The target is a winged-helix DNA-binding domain protein from Bacillota, or possibly one domain of it: MKLPMRFRILHLISEKENMGVDEVMEALRPEYGGERQWKRGVIYDHLRALKAVGMIETTDVSLDEKGNLVEKFKITDYGKSRLRYLPEGWSN

The starting binder is a nanobody, numbered sequentially along its chain: QVQLVESGGGLVQAGGSLRLSCAVSGRGFSDIDFGWFRQAPGKEREFVAGIISRGGSTYVADSAKGRFTISRDNAKNSVYLQMDSLKPEDTALYYCAADPLEFPEPSLDEDDYAYWGQGTQVTVSS

Here is the predicted structure of the unmutated complex.
Amino acid sequence: MKLPMRFRILHLISEKENMGVDEVMEALRPEYGGERQWKRGVIYDHLRALKAVGMIETTDVSLDEKGNLVEKFKITDYGKSRLRYLPEGWSN
Amino acid sequence: QVQLVESGGGLVQAGGSLRLSCAVSGRGFSDIDFGWFRQAPGKEREFVAGIISRGGSTYVADSAKGRFTISRDNAKNSVYLQMDSLKPEDTALYYCAADPLEFPEPSLDEDDYAYWGQGTQVTVSS
């Protein structure tokens, strides 16, 4: 069974710190690239939701080459506690 | 891991009531958000009601508002859907679903739920 994208994003951020929306998009492409939910705006909204509840936190805010604001994240201790509910085969 | 088993479905006449139960096994029941979804024949699965872990906040879909009530009992590791004033259009397979990520409001999107029961049939005759 495929993880909910929001849960998979949390799992992905647990594997690598300082991920932003573009890094997450590229990492999810093999699993979700053919799906309607695989959109920058949707992924960004998931990141904002995870941050709002304290599962991830901002590590960096910068500008990209086009001048767009780029926010990067890492998992918190609370976020790590949620990973105990990963289905079999998704261990960290 | 989380396992969900629904029960309490059956045949009922329009205007009647049913109470669905979702027995949840595995640790961490009190940390998990739950939802009820339903799927009528030939239709897509739709959100019915949700309940979060913190504070027990609930949300009920417009089609069921005022008629259905979701609740949870942490002592029995169970989630309930009380369905009153049933209509033939409530006929569907009803699923319990679990989201182990805690949020301040239940998600209406079935894609946010990691664990699912097998469903219990509700049939409302006219």

Every structure here is a prediction, and every effect on binding is computed from those structures rather than measured.

We begin with D31T, L101N, F103I and S107A. The binder's Asp31 bonds to the target's Arg82 and Tyr85. In CDR3, Leu101 rests against the target's Arg6, Phe7, Met55 and Arg82, Phe103 against Arg6, Ala49 and Val53, and Ser107 grazes Arg6. The variant ranks far lower, with no reliable pose. Putting a polar amide on a largely hydrophobic patch is a plausible cause, but the substitutions cannot be separated.

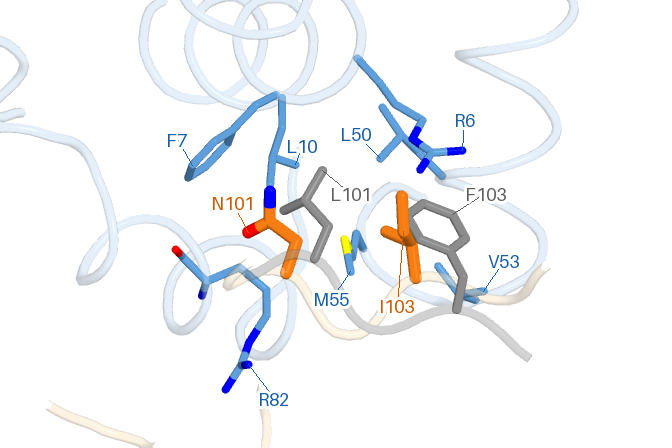
L101N and F103I are laid onto the earlier pose near Arg6, Phe7 and Met55, with old side chains gray, new ones orange and target residues blue. Only one of the repeated predictions is pictured each time, with dashes for its possible hydrogen bonds; a bond that most other predictions lack is treated as absent in the text.

The starting design remains the reference for G28A, D99Q, L101V and Y115K. Gly28 skims the target's Tyr85, Asp99 forms a salt bridge with Arg6, and Tyr115 hydrogen-bonds to the Tyr85 backbone. This set also scores far below the reference. Its placement is uncertain, though shortening Leu101 may contribute.

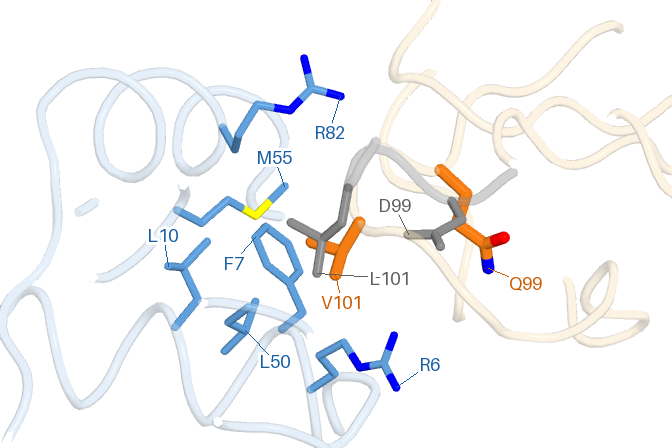
L101V and D99Q are shown with the target's Arg6, Phe7 and Met55.

Next comes D112I, at a CDR3 aspartate that lies against the target's Arg6 and pairs with its charge. It ranks lower. Isoleucine cannot make that salt bridge, but without a trustworthy pose the explanation is tentative.

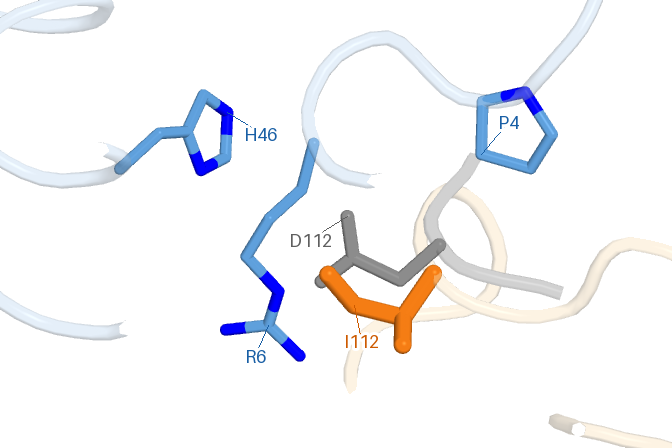
D112I is shown with the target's Pro4, Arg6 and His46.

F103N removes the ring that covers the target's Arg6, Ala49 and Val53. The ranking hardly moves. Asn103 hydrogen-bonds to Arg6, the binder's Glu102 takes up contact with Val53, and its Asp109 pairs with Arg36, while Asp112 loses its salt bridge. The loop seems able to trade contacts, and we keep the reference.

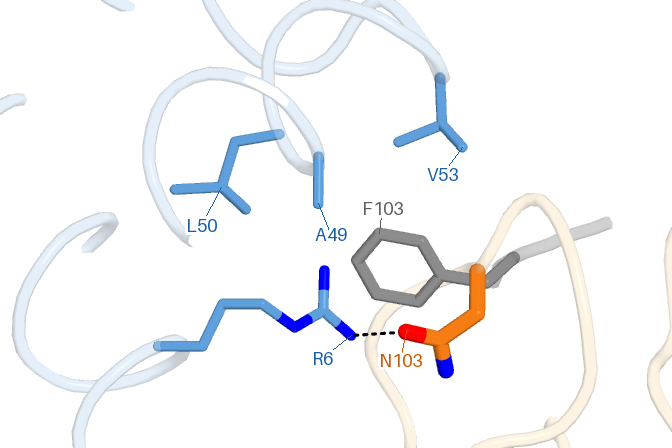
F103N is shown with the target's Arg6, Ala49 and Val53.

D31E lengthens the CDR1 acid that forms a salt bridge with the target's Arg82 and a hydrogen bond with Tyr85. It ranks higher and becomes the reference. Glu31 keeps both interactions and adds a salt bridge to Arg84, probably because the extra methylene brings that arginine within reach.

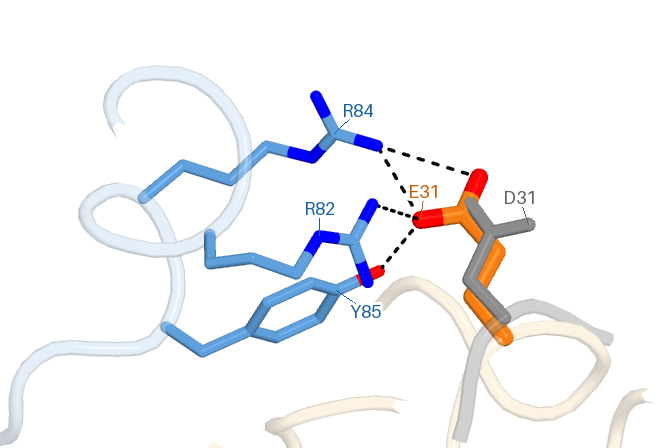
D31E is shown with the target's Arg82, Arg84 and Tyr85.

F103Y and D112N alter two residues that lean on the target's Arg6. The pair scores level with the reference and is set aside. Tyr103 still covers Arg6 and Ala49, Asn112 makes only glancing contacts, and the binder's Leu101 reaches Leu10. A charge at 112 is apparently dispensable here.

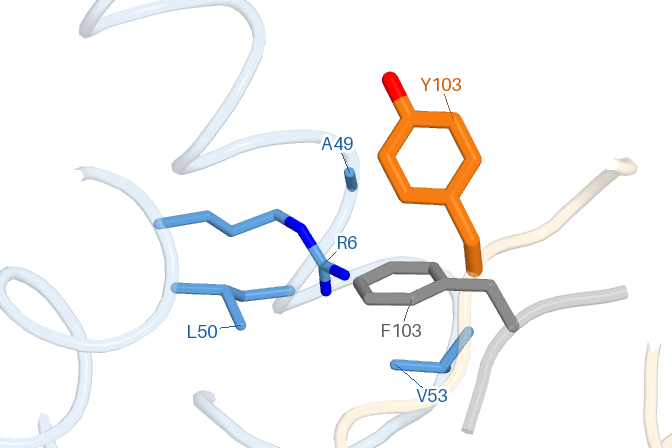
F103Y is shown with the target's Arg6, Ala49 and Val53.

The next step combines E31D, R54I, E102G and A114L. Glu31 holds the target's two arginines, Arg54 in CDR2 hydrogen-bonds to Tyr78, Glu102 bonds to Tyr78 and Arg82, and Ala114 touches Pro4. The result ranks lower. Leu114 spreads onto Phe7 and Pro87, but Asp31 only brushes Arg82, Ile54 has no lasting contact, and Gly102 offers just a backbone bond to Arg6. The polar losses may outweigh the added packing.

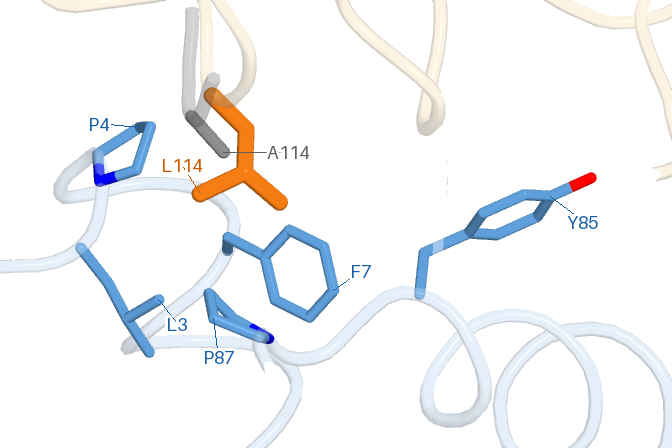
A114L is shown with the target's Pro4, Phe7 and Pro87.

With D112M we return to the aspartate paired with the target's Arg6. It scores below the reference. Methionine lies along Arg6 and His46, but the binder's Asp99 also loses its salt bridge, which may leave Arg6 short of an acidic partner.

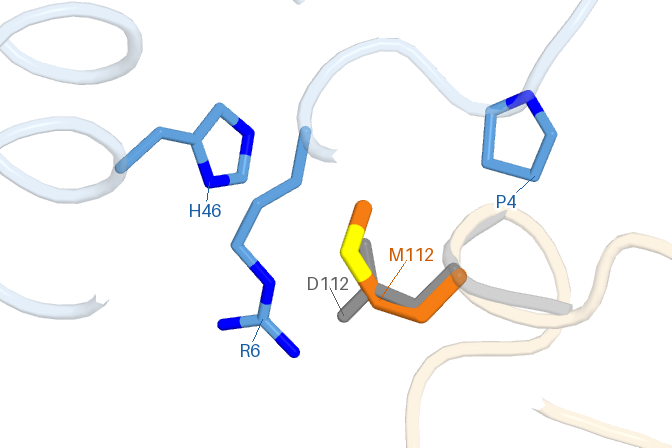
D112M is shown with the target's Pro4, Arg6 and His46.

Now take P100V with A114L. Pro100 sits on the target's Phe7 and Tyr85, its backbone bonded to Arg82, while Ala114 touches Pro4. Together they rank higher, and both are carried forward. Val100 preserves the proline's contacts, Leu114 extends to Phe7 and Pro87, and the binder's Val2 and Glu31 settle against Tyr85. Fuller coverage of this nonpolar surface likely helps, though neither substitution is tested alone.

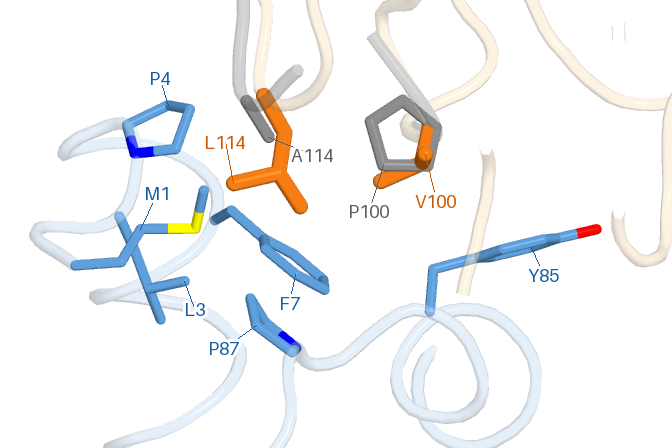
A114L and P100V are shown with the target's Pro4, Phe7, Tyr85 and Pro87.

I52T changes a CDR2 residue with no lasting hold on the target. It scores above the reference and replaces it. Thr52 makes no lasting contact either, although the binder's Glu102 now leans on Tyr78. The contacts do not really explain this gain.

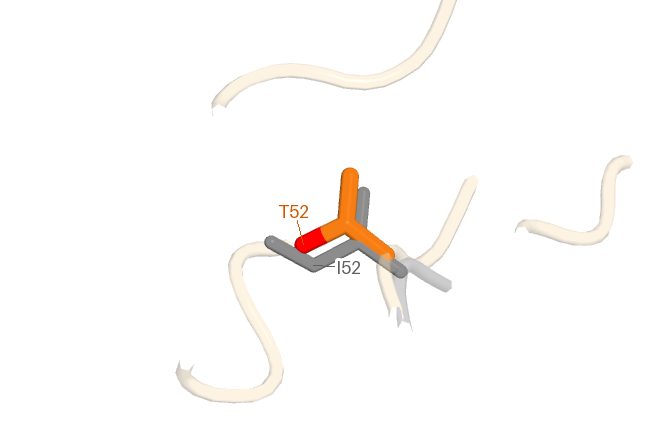
I52T is shown with no target residue close enough to draw.

G28W puts a large ring in place of the CDR1 glycine that skims the target's Tyr85. The design ranks lower. Trp28 does lie against Arg84 and Tyr85, while the binder's Glu102 loses its packing on Tyr78. Glycine's backbone freedom may be worth more than the added surface.

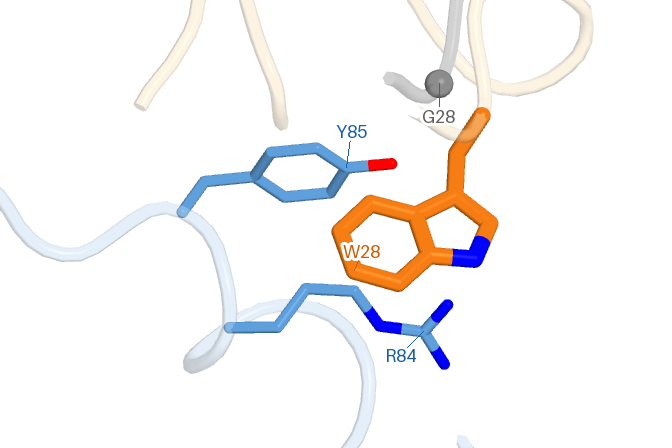
G28W is shown with the target's Arg84 and Tyr85.

P104L replaces a CDR3 proline resting on the target's Val53. The outcome is essentially a tie, so the proline stays. Leu104 finds no steady partner and the binder's Leu114 slips off Phe7, suggesting that the proline's contact matters little.

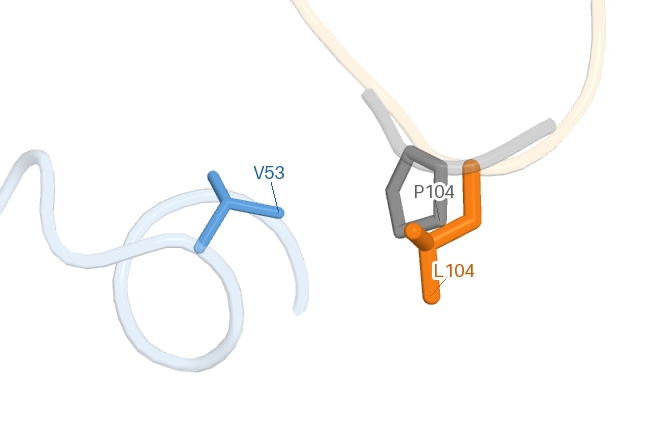
P104L is shown with the target's Val53.

L101A trims the leucine lying across the target's Arg6, Phe7, Met55 and Arg82. It scores far below the reference. Alanine retains only a faint touch on Met55, presumably leaving this patch unfilled. Here a single substitution supports our earlier suspicion that Leu101 is an anchor.

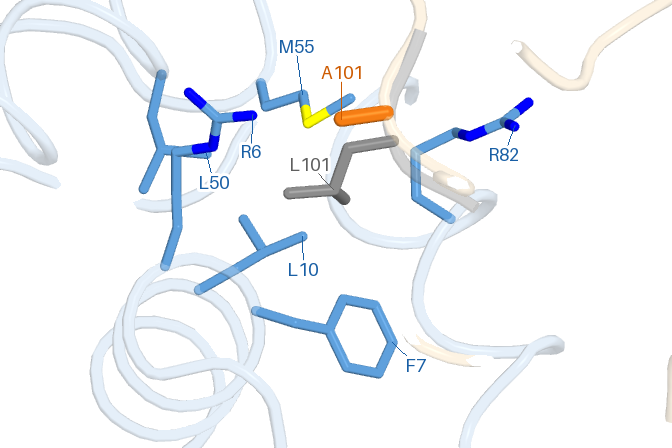
L101A is shown with the target's Arg6, Phe7, Met55 and Arg82.

G28V, F103V, P104V and L114V then arrive together. Gly28 is beside the target's Tyr85, Phe103 and Pro104 share Val53, and Leu114 covers Met1, Pro4, Phe7 and Pro87. This variant ranks far lower. Val28 meets Tyr85, but Val103 and Val104 hardly reach the target, Val114 loses Met1, and Glu102 gives up its salt bridge to Arg82. The damage may be cumulative.

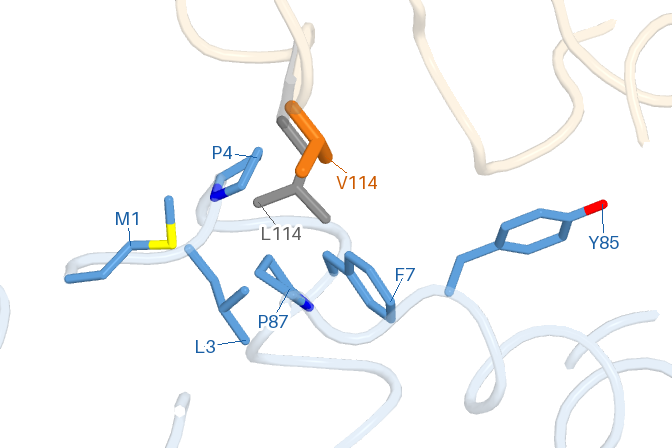
L114V is shown with the target's Pro4, Phe7 and Pro87.

G28P tries a rigid residue at the glycine beside the target's Tyr85. It scores below the reference. Proline still only grazes Tyr85, and although the binder's Arg27 gains contacts with Arg84 and Tyr85, Val100 loses its backbone bond to Arg82. As with tryptophan, restricting CDR1 may disturb contacts elsewhere.

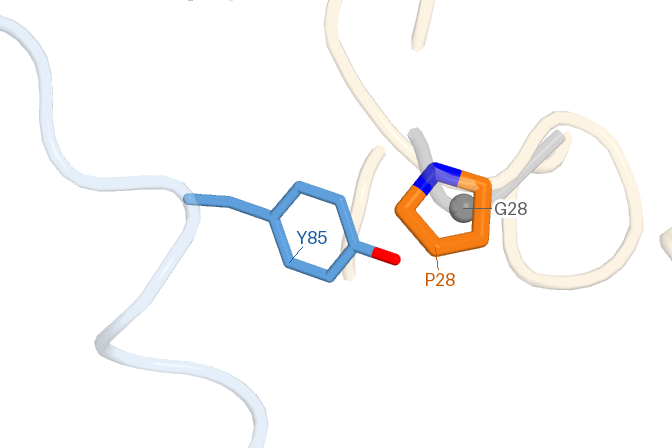
G28P is shown with the target's Tyr85.

D99N, E102G, F103R and D112M rework CDR3. Asp99 and Asp112 pair with the target's Arg6, Glu102 holds Tyr78 and Arg82, and Phe103 covers Arg6, Ala49 and Val53. The combination ranks higher and becomes the reference. Asn99 and Gly102 touch little, but Arg103 lies on Tyr78, Met112 on Arg6 and Val53, and the Leu101 backbone bonds to Tyr78. Glu31 loses its salt bridge to Arg82, while the binder's Asp109 takes over the pairing with Arg6. That replacement may explain why Met112 is now tolerated, though no single substitution can be credited.

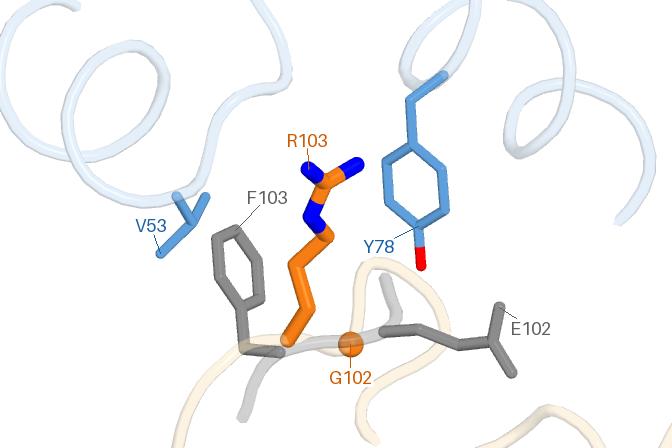
F103R and E102G are shown with the target's Val53 and Tyr78, the old binder laid onto the new pose.

E31I removes the acid that pairs with the target's Arg84 and hydrogen-bonds to Tyr85. It ranks lower. Ile31 keeps the backbone bond to Arg82 and rests on Tyr85, but the neighbouring Ile32 loses that ring. Nonpolar contact seems a poor exchange for the carboxylate's interactions.

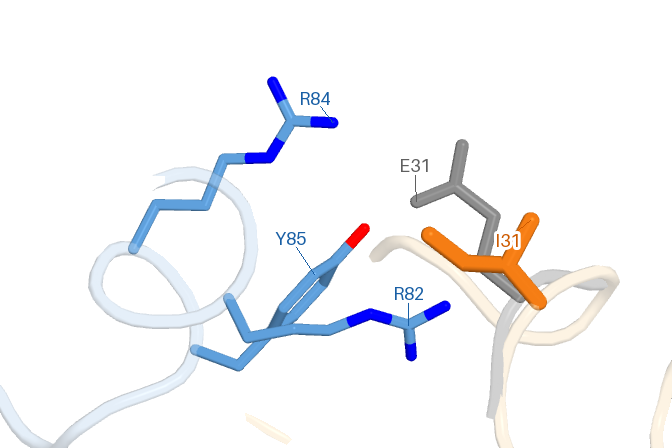
E31I is shown with the target's Arg82, Arg84 and Tyr85.

D109G removes the side chain now paired with the target's Arg6. The variant scores far below the reference. Gly109 has no steady contact, the binder's Leu101 and Arg103 let go of Tyr78, and Met112 leaves Val53. The salt bridge probably helps hold the rearranged loop in place.

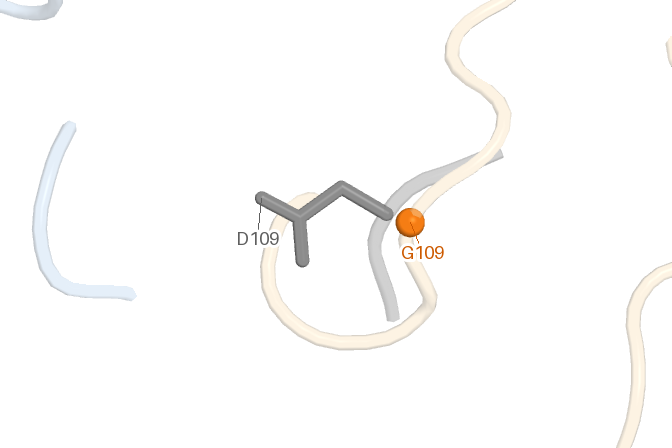
D109G is shown with the old binder laid onto the new pose and no target residue close enough to draw.

Consider G28L, V100W, D109E and Y115M. Gly28 and Val100 border the target's Tyr85, Asp109 pairs with Arg6, and Tyr115 bonds to the Tyr85 backbone and rests on Pro87. This set ranks far lower and yields no dependable pose. Tryptophan may crowd position 100, but any of the substitutions could be responsible.

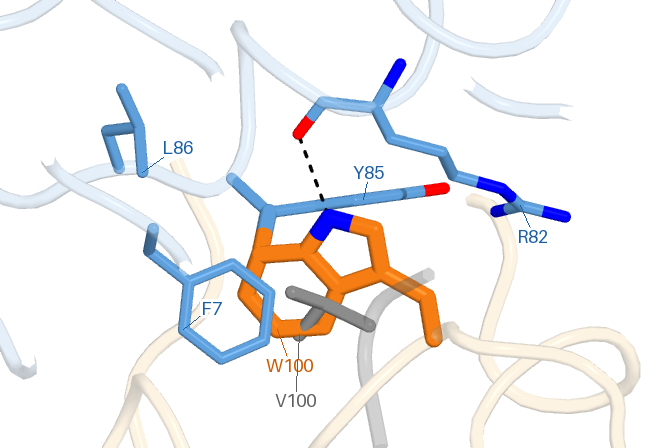
V100W is shown with the target's Phe7, Arg82, Tyr85 and Leu86.

The best design therefore carries D31E, I52T, D99N, P100V, E102G, F103R, D112M and A114L. It ranks far higher than the start, with a confidently predicted interface, and its sequence is: QVQLVESGGGLVQAGGSLRLSCAVSGRGFSEIDFGWFRQAPGKEREFVAGITSRGGSTYVADSAKGRFTISRDNAKNSVYLQMDSLKPEDTALYYCAANVLGRPEPSLDEDMYLYWGQGTQVTVSS

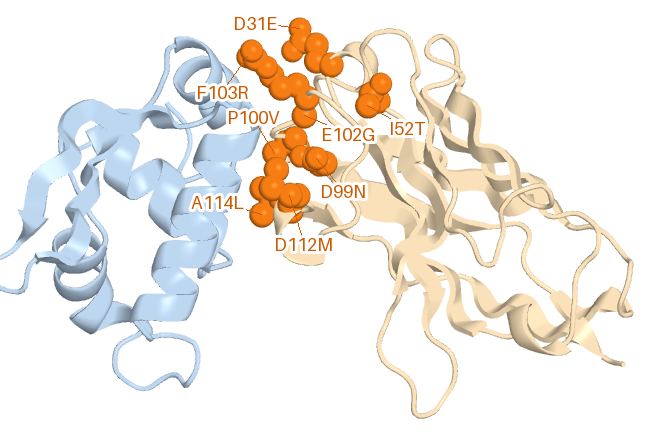
The final complex is shown with the target pale blue, the binder pale orange and the side chains that differ from the start as orange spheres.

So what does this target want? The predictions favor nonpolar coverage flanked by acids. On the binder, that means leucine at 101 against the target's Phe7 and Met55, glutamate at 31 reaching Arg84 and Tyr85, and an acidic partner for Arg6, finally supplied by Asp109. Val100 on Tyr85 and Leu114 on Pro4, Phe7 and Leu86 are favored as a pair. Arg103 and Met112 are supported only as part of the reworked CDR3, and Thr52 helps for unclear reasons.

The predictions argue against shrinking Leu101, replacing Gly28 with a bulky or rigid residue, making position 31 nonpolar, or removing an acid from Arg6 with nothing to compensate. Positions 103 and 104 look more forgiving, but a substitution in this loop has to be judged together with its neighbours.